A surface that mixes charged side chains with greasy ones poses an awkward problem: a binder has to cover the nonpolar parts without stranding a charge away from water. The target here is a DUF559 domain-containing protein from Cyanophyceae, and the binder is a helical minibinder of 72 residues. All the structures and binding effects I describe are inferred by computation, not observed.

Target: MGSPLELKFLRLFEQHNFHPQKQVPIALKPGESPISTPDFAVLERQLTIYVDGAAFHKGANLRRDRFIRNRLSEAGWQIVELRSADLAEGKALVERLRNGLN

Starting binder: SMSLAAQLLAALVRAINEDDLDGVRQVKRELRRQVREMARAGDTSSDAQSLLLNFEFAIVTVEELEEERRAQ

The two are predicted to dock like this:
């Protein structure tokens, strides 16, 4: 499921000294109920990271996920979706997440 | 017992199931009216923002379904 893949990315992040917050509830405006809980986030840079398994994007759930992510993007959040193939980038992925978001 | 957004989504499902294109158009018009009414009211509470988000999601859903029908 997503938990094993999340742990692989967590290990990669820790290996390269990258420590995003985990399981972060995000609201579009202060005081509102959260609309999404990304697997990782860097709040001071408005970065959200979703670890994504292809088997979980079907039908109505896909529409709702897309809508929520579009709203986050409109509110200034950067959305990164990670798949298992992205592990192969290794350090380059971490540097992109750390540095390329400024 | 159902919120207005839920009622309008249910009306959308019925219109789609009955192949009622005028019904789909009417639901979309009503959803847009609700969004305008809420914007005019100026309520910034967390509950009002959540309701507005639900209406906007319903509008996007209708537009996606309309586009999918045109592509067929």

Each round mutates the best design so far and is judged against it. The starting binder has no reliable docking geometry, so its residues have no assignable contacts.

Round 1 changes Ser46 to Asp in the binder's third helix. The mutation is predicted to disfavor binding. It adds a negative charge, but the binder still finds no definite place on the target.

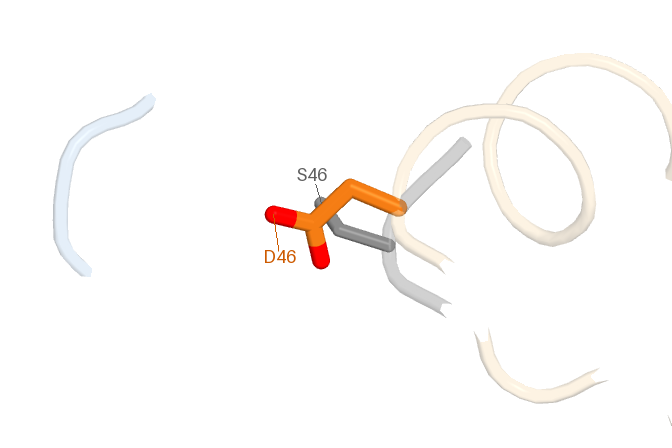
Ser46 to Asp, with the old binder overlaid on the new pose and no target residue near enough to draw; close-ups show old side chains in gray, new ones in orange and target residues in blue. Only one of the repeated predictions is pictured each time, with dashes for its possible hydrogen bonds; the text goes by what most predictions agree on, which may be fewer bonds.

Round 2 takes Glu68 to Asp, near the end of that helix. Afterward, the predicted affinity is lower. The charge is kept on a shorter arm, and docking remains uncertain.

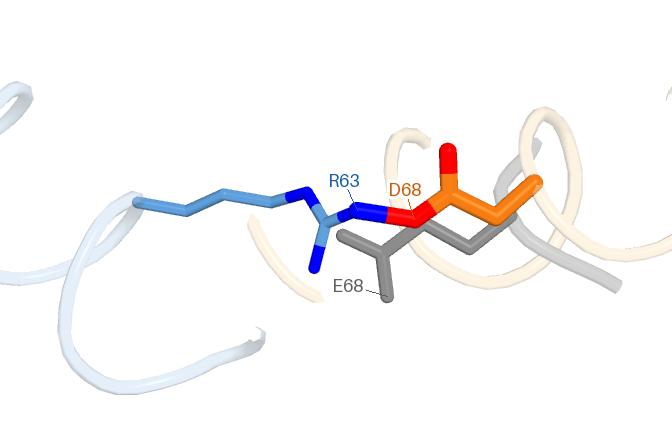
Glu68 to Asp near target Arg63, with the old binder overlaid on the new pose.

Round 3 changes Phe57 to Val, midway along the third helix. The computed verdict is unfavorable. Valine offers less surface and suits helices poorly, though without a trustworthy complex that is only a guess at the cause.

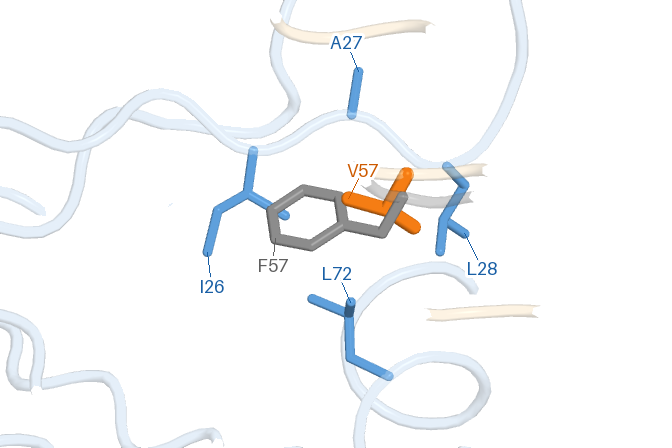
Phe57 to Val near target Ile26, Ala27, Leu28 and Leu72, with the old binder overlaid.

Round 4 combines Asn17 to Asp, in the first helix, with Ser46 to Asp. The pair is a predicted setback, and neither acid gains a dependable partner.

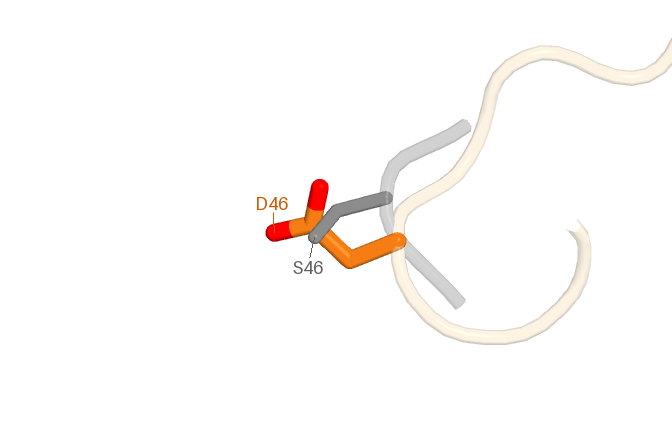
Ser46 to Asp, with the old binder overlaid and no target residue close enough to show.

Round 5 pairs Gln49 to His with Phe57 to Met, both in the third helix. Together they disfavor binding in the model. Placement stays unresolved, and I can't separate their effects.

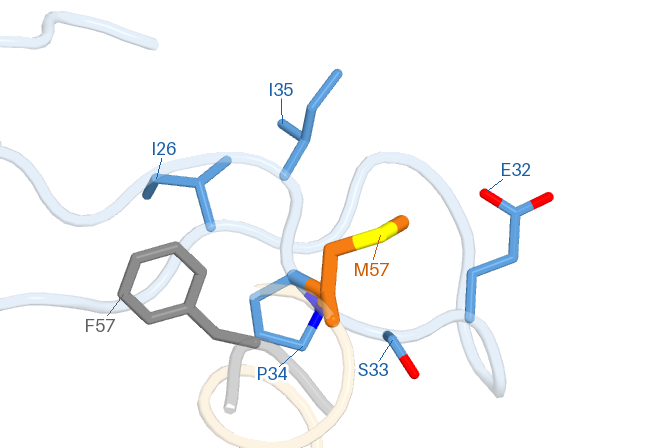
Phe57 to Met near target Ile26, Glu32, Ser33, Pro34 and Ile35, with the old binder overlaid.

Round 6 lengthens Val60 to Ile on the same helix. The expected affinity drops, and there are no credible contacts to explain why.

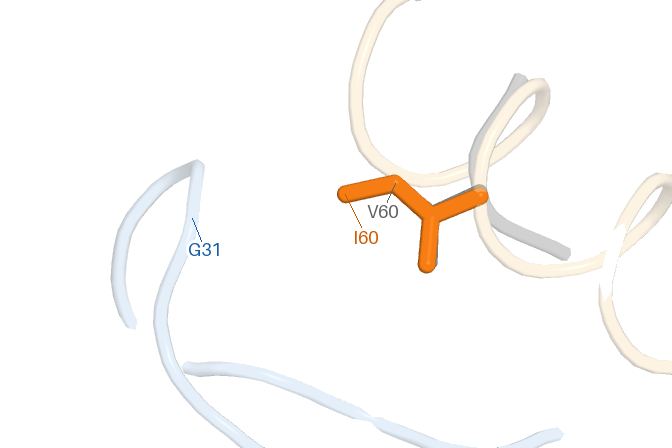
Val60 to Ile near target Gly31, with the old binder overlaid.

Round 7 makes Phe57 to Leu and Leu65 to Val, shrinking two third-helix hydrophobes. The predicted verdict is unfavorable, again with no settled complex.

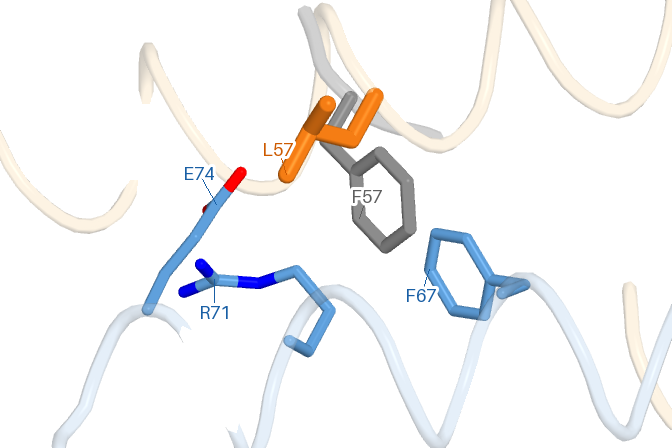
Phe57 to Leu near target Phe67, Arg71 and Glu74, with the old binder overlaid.

Round 8 tries Phe57 to Leu alone. This is a modelled setback with uncertain docking, so losing the ring costs something even with Leu65 intact.

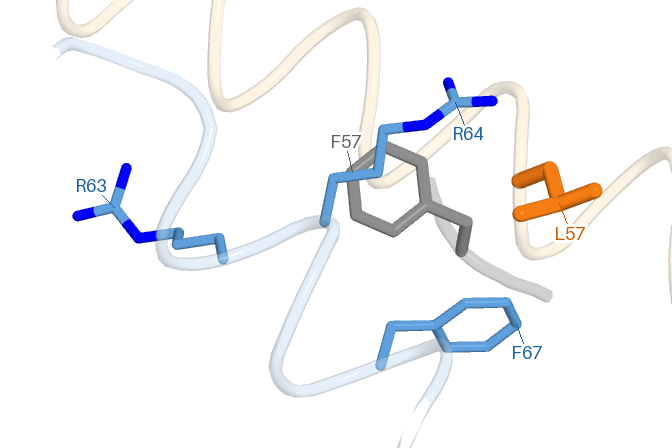
Phe57 to Leu near target Arg63, Arg64 and Phe67.

Round 9 changes Phe57 to Ile. It is predicted to disfavor binding and leaves the geometry undefined. Val, Leu and Ile each fall short, suggesting that this position needs a ring's size or flatness as well as greasiness. The starting binder is still the best design so far.

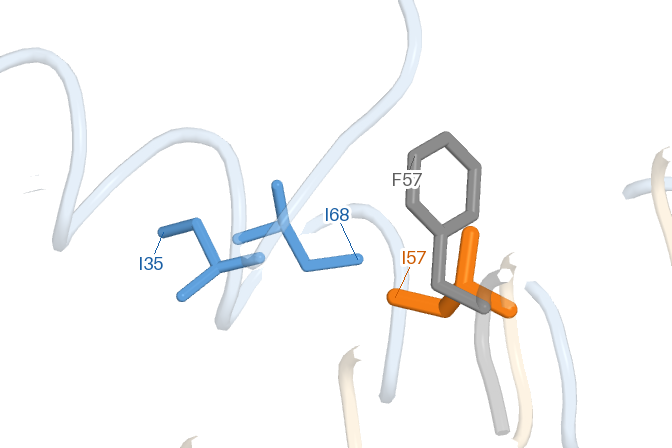
Phe57 to Ile near target Ile35 and Ile68, with the old binder overlaid.

Round 10 changes the neighboring Glu56, which has no assignable contacts, to Tyr. The predicted affinity is much higher, and the mutation is carried forward. A well-defined complex appears, with Tyr56 resting against target Phe67. Ring-to-ring packing plausibly helps seat the third helix, though that doesn't show a ring is required.

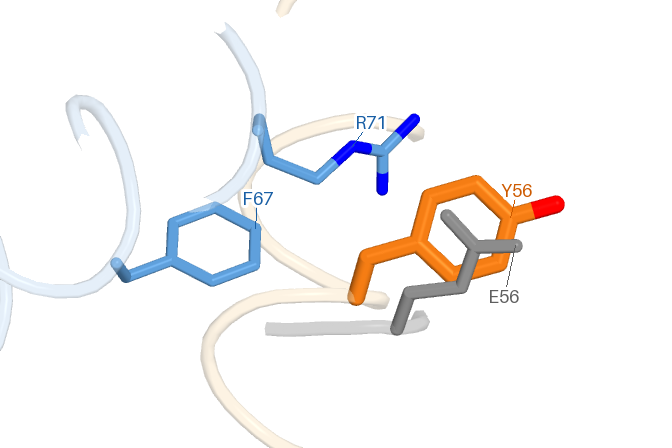
Glu56 to Tyr beside target Phe67 and Arg71.

Round 11 makes Phe57 to Lys and Leu65 to Asn. In the Tyr56 design, Phe57 lies against target Arg63, Arg64 and Phe67, while Leu65 leans on target Arg63. The computed verdict is strongly unfavorable, and the defined complex is lost. Arginine's hydrocarbon stem and flat head make good packing surfaces, so stripping their nonpolar cover and bringing in a positive charge could both hurt. Neither mutation is tested alone.

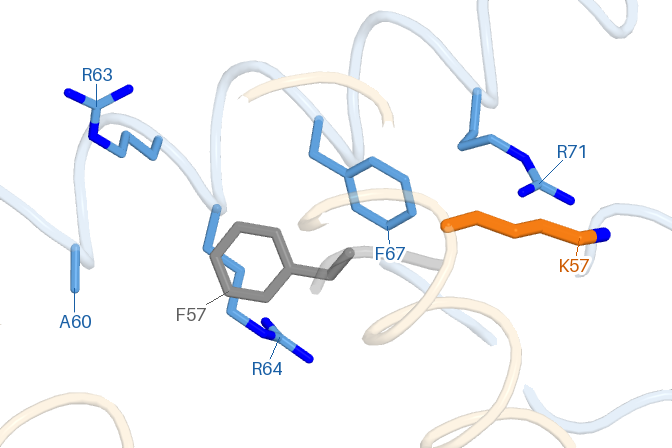
Phe57 to Lys, overlaid on the earlier pose, with target Ala60, Arg63, Arg64, Phe67 and Arg71.

Round 12 returns to Glu68 to Asp, now with Glu68 forming a salt bridge to target Arg63. The mutation is a large predicted setback. Asp68 still makes that bridge, so the contacts don't explain the loss. Aspartate's shorter reach or weaker helix preference may be responsible, which would also fit round 2.

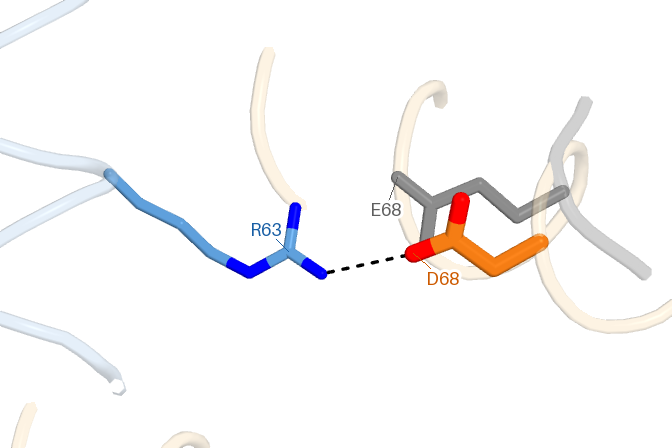
Glu68 to Asp beside target Arg63.

Round 13 combines Leu53 to Gln with Glu64 to Arg. On the third helix, Leu53 nestles against target Ile35, Phe67 and Ile68, and Glu64 forms salt bridges with target Arg63 and Arg66. The pair strongly disfavors binding in the model, and docking becomes unreliable. A polar amide on a greasy patch and a positive charge facing two arginines are both plausible causes.

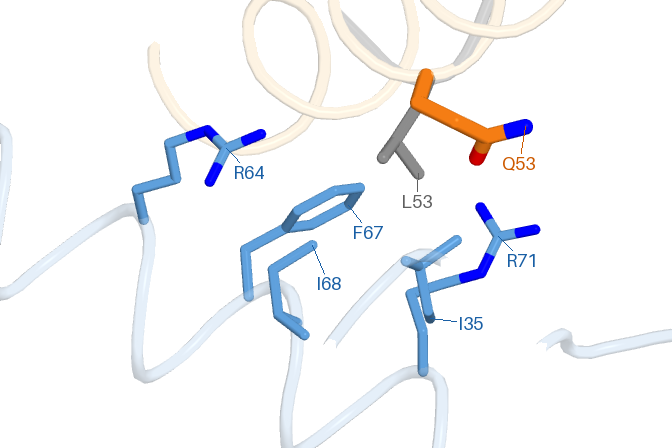
Leu53 to Gln, overlaid on the earlier pose, with target Ile35, Arg64, Phe67, Ile68 and Arg71.

Round 14 makes Asn17 to Asp and Ala39 to Arg. Asn17 hydrogen-bonds to the backbone of target Ala60, while Ala39, in the second helix, has no lasting contact. The predicted affinity is about the same, and the pair is not kept. Asp17 preserves the hydrogen bond and Arg39 finds no regular partner, which probably explains why little changes.

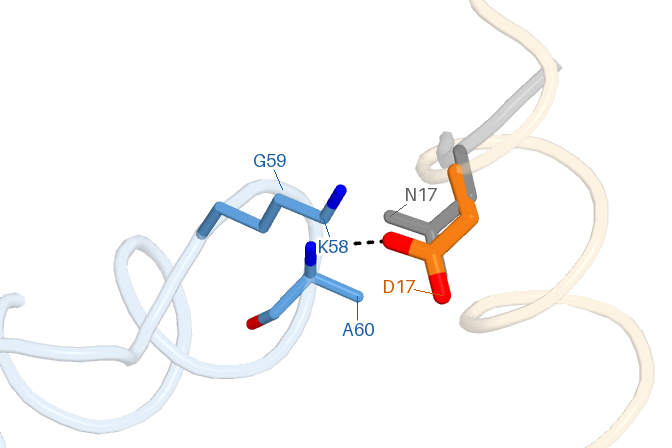
Asn17 to Asp beside target Lys58, Gly59 and Ala60.

Round 15 pairs Ser50 to Lys with Tyr56 to Glu. Ser50, in the third helix, makes no persistent contact, and Tyr56 sits on target Phe67. The computed verdict is favorable, and both mutations carry forward. Glu56 still packs against target Phe67 and adds a salt bridge to target Arg71, while binder Ser46 gains a hydrogen bond to target Ser33. Lys50 has no lasting partner.

The gain over the Tyr56 design can't be divided between the two mutations. However, Glu56 is the original residue, so this design differs from the start only by Lys50, which must account for that larger predicted gap. Its contacts don't say how; it may steady the helix, since lysine favors helices more than serine does.

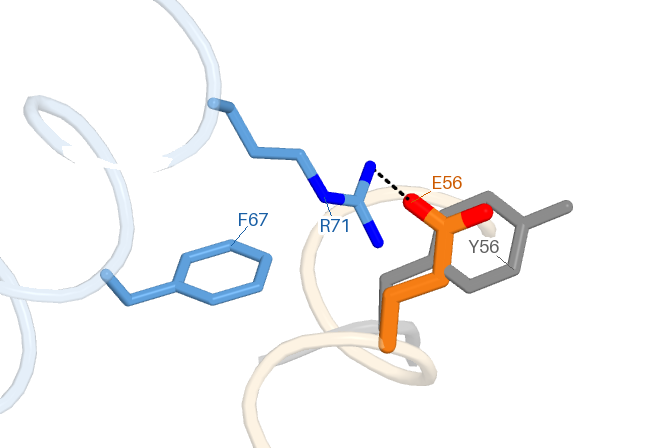
Tyr56 to Glu beside target Phe67 and Arg71.

Round 16 makes Val13 to Lys and Ser46 to Asp. Val13, in the first helix, packs against target Ala60, and Ser46 hydrogen-bonds to target Ser33. The pair is a large predicted setback. Asp46 bonds to target Ser33, including its backbone, but Lys13 holds no steady contact. Binder Leu9 also loses target Arg64, and binder Ile16 and Asn17 lose target Ala60. The first helix seems to let go, which points toward Lys13, but Asp46 was unfavorable alone in round 1 and may share the blame.

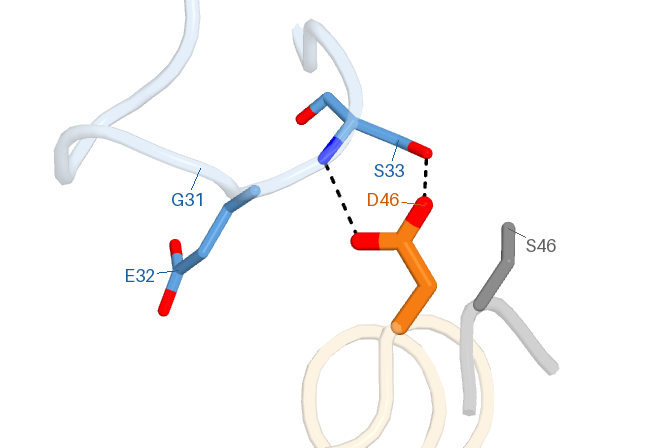
Ser46 to Asp beside target Gly31, Glu32 and Ser33.

The best design overall comes from round 15. It carries only Ser50 to Lys, has a confidently modelled interface, and is predicted to bind far better than the start.

Final binder: SMSLAAQLLAALVRAINEDDLDGVRQVKRELRRQVREMARAGDTSSDAQKLLLNFEFAIVTVEELEEERRAQ

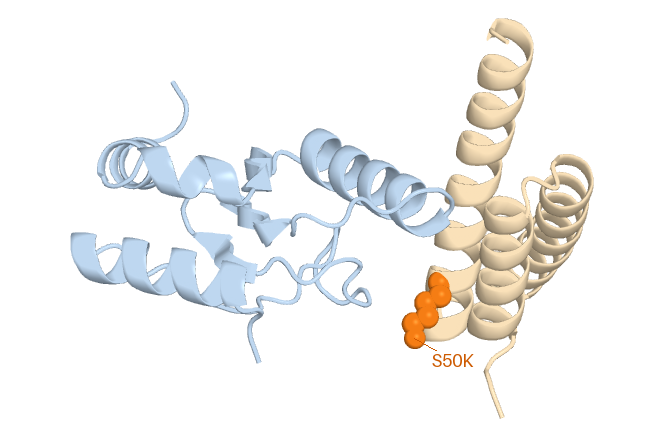
The final complex, with the target in pale blue, the binder in pale orange and the side chain that differs from the start as orange spheres.

So what does this target want? The predictions favor a nonpolar core on the binder's third helix: Leu53, aromatic Phe57, Val60 and Leu65, which between them cover target Ile35, Phe67 and the packing surfaces of Arg63 and Arg64. Around it they favor long acids, with binder Glu64 facing target Arg63 and Arg66, Glu68 facing Arg63, and Glu56 facing Arg71. Position 56 also accepts Tyr, and either residue packs on target Phe67.

On the binder's first helix, the models favor hydrophobic Leu9 against target Arg64, Val13 and Ile16 against target Ala60, and Asn or Asp at 17 for the backbone hydrogen bond. Neutral, polar Ser46 and Gln49 meet the target's loop at Glu32 and Ser33, and Lys50 helps without steadily touching the target.

The predictions argue against replacing the binder's Phe57 with an aliphatic residue, enlarging Val60, shortening Glu68 or putting Asp at 46. Positive charges at 13, 57 or 64 and polar residues at 53 or 65 also look risky, though those were only tested in pairs.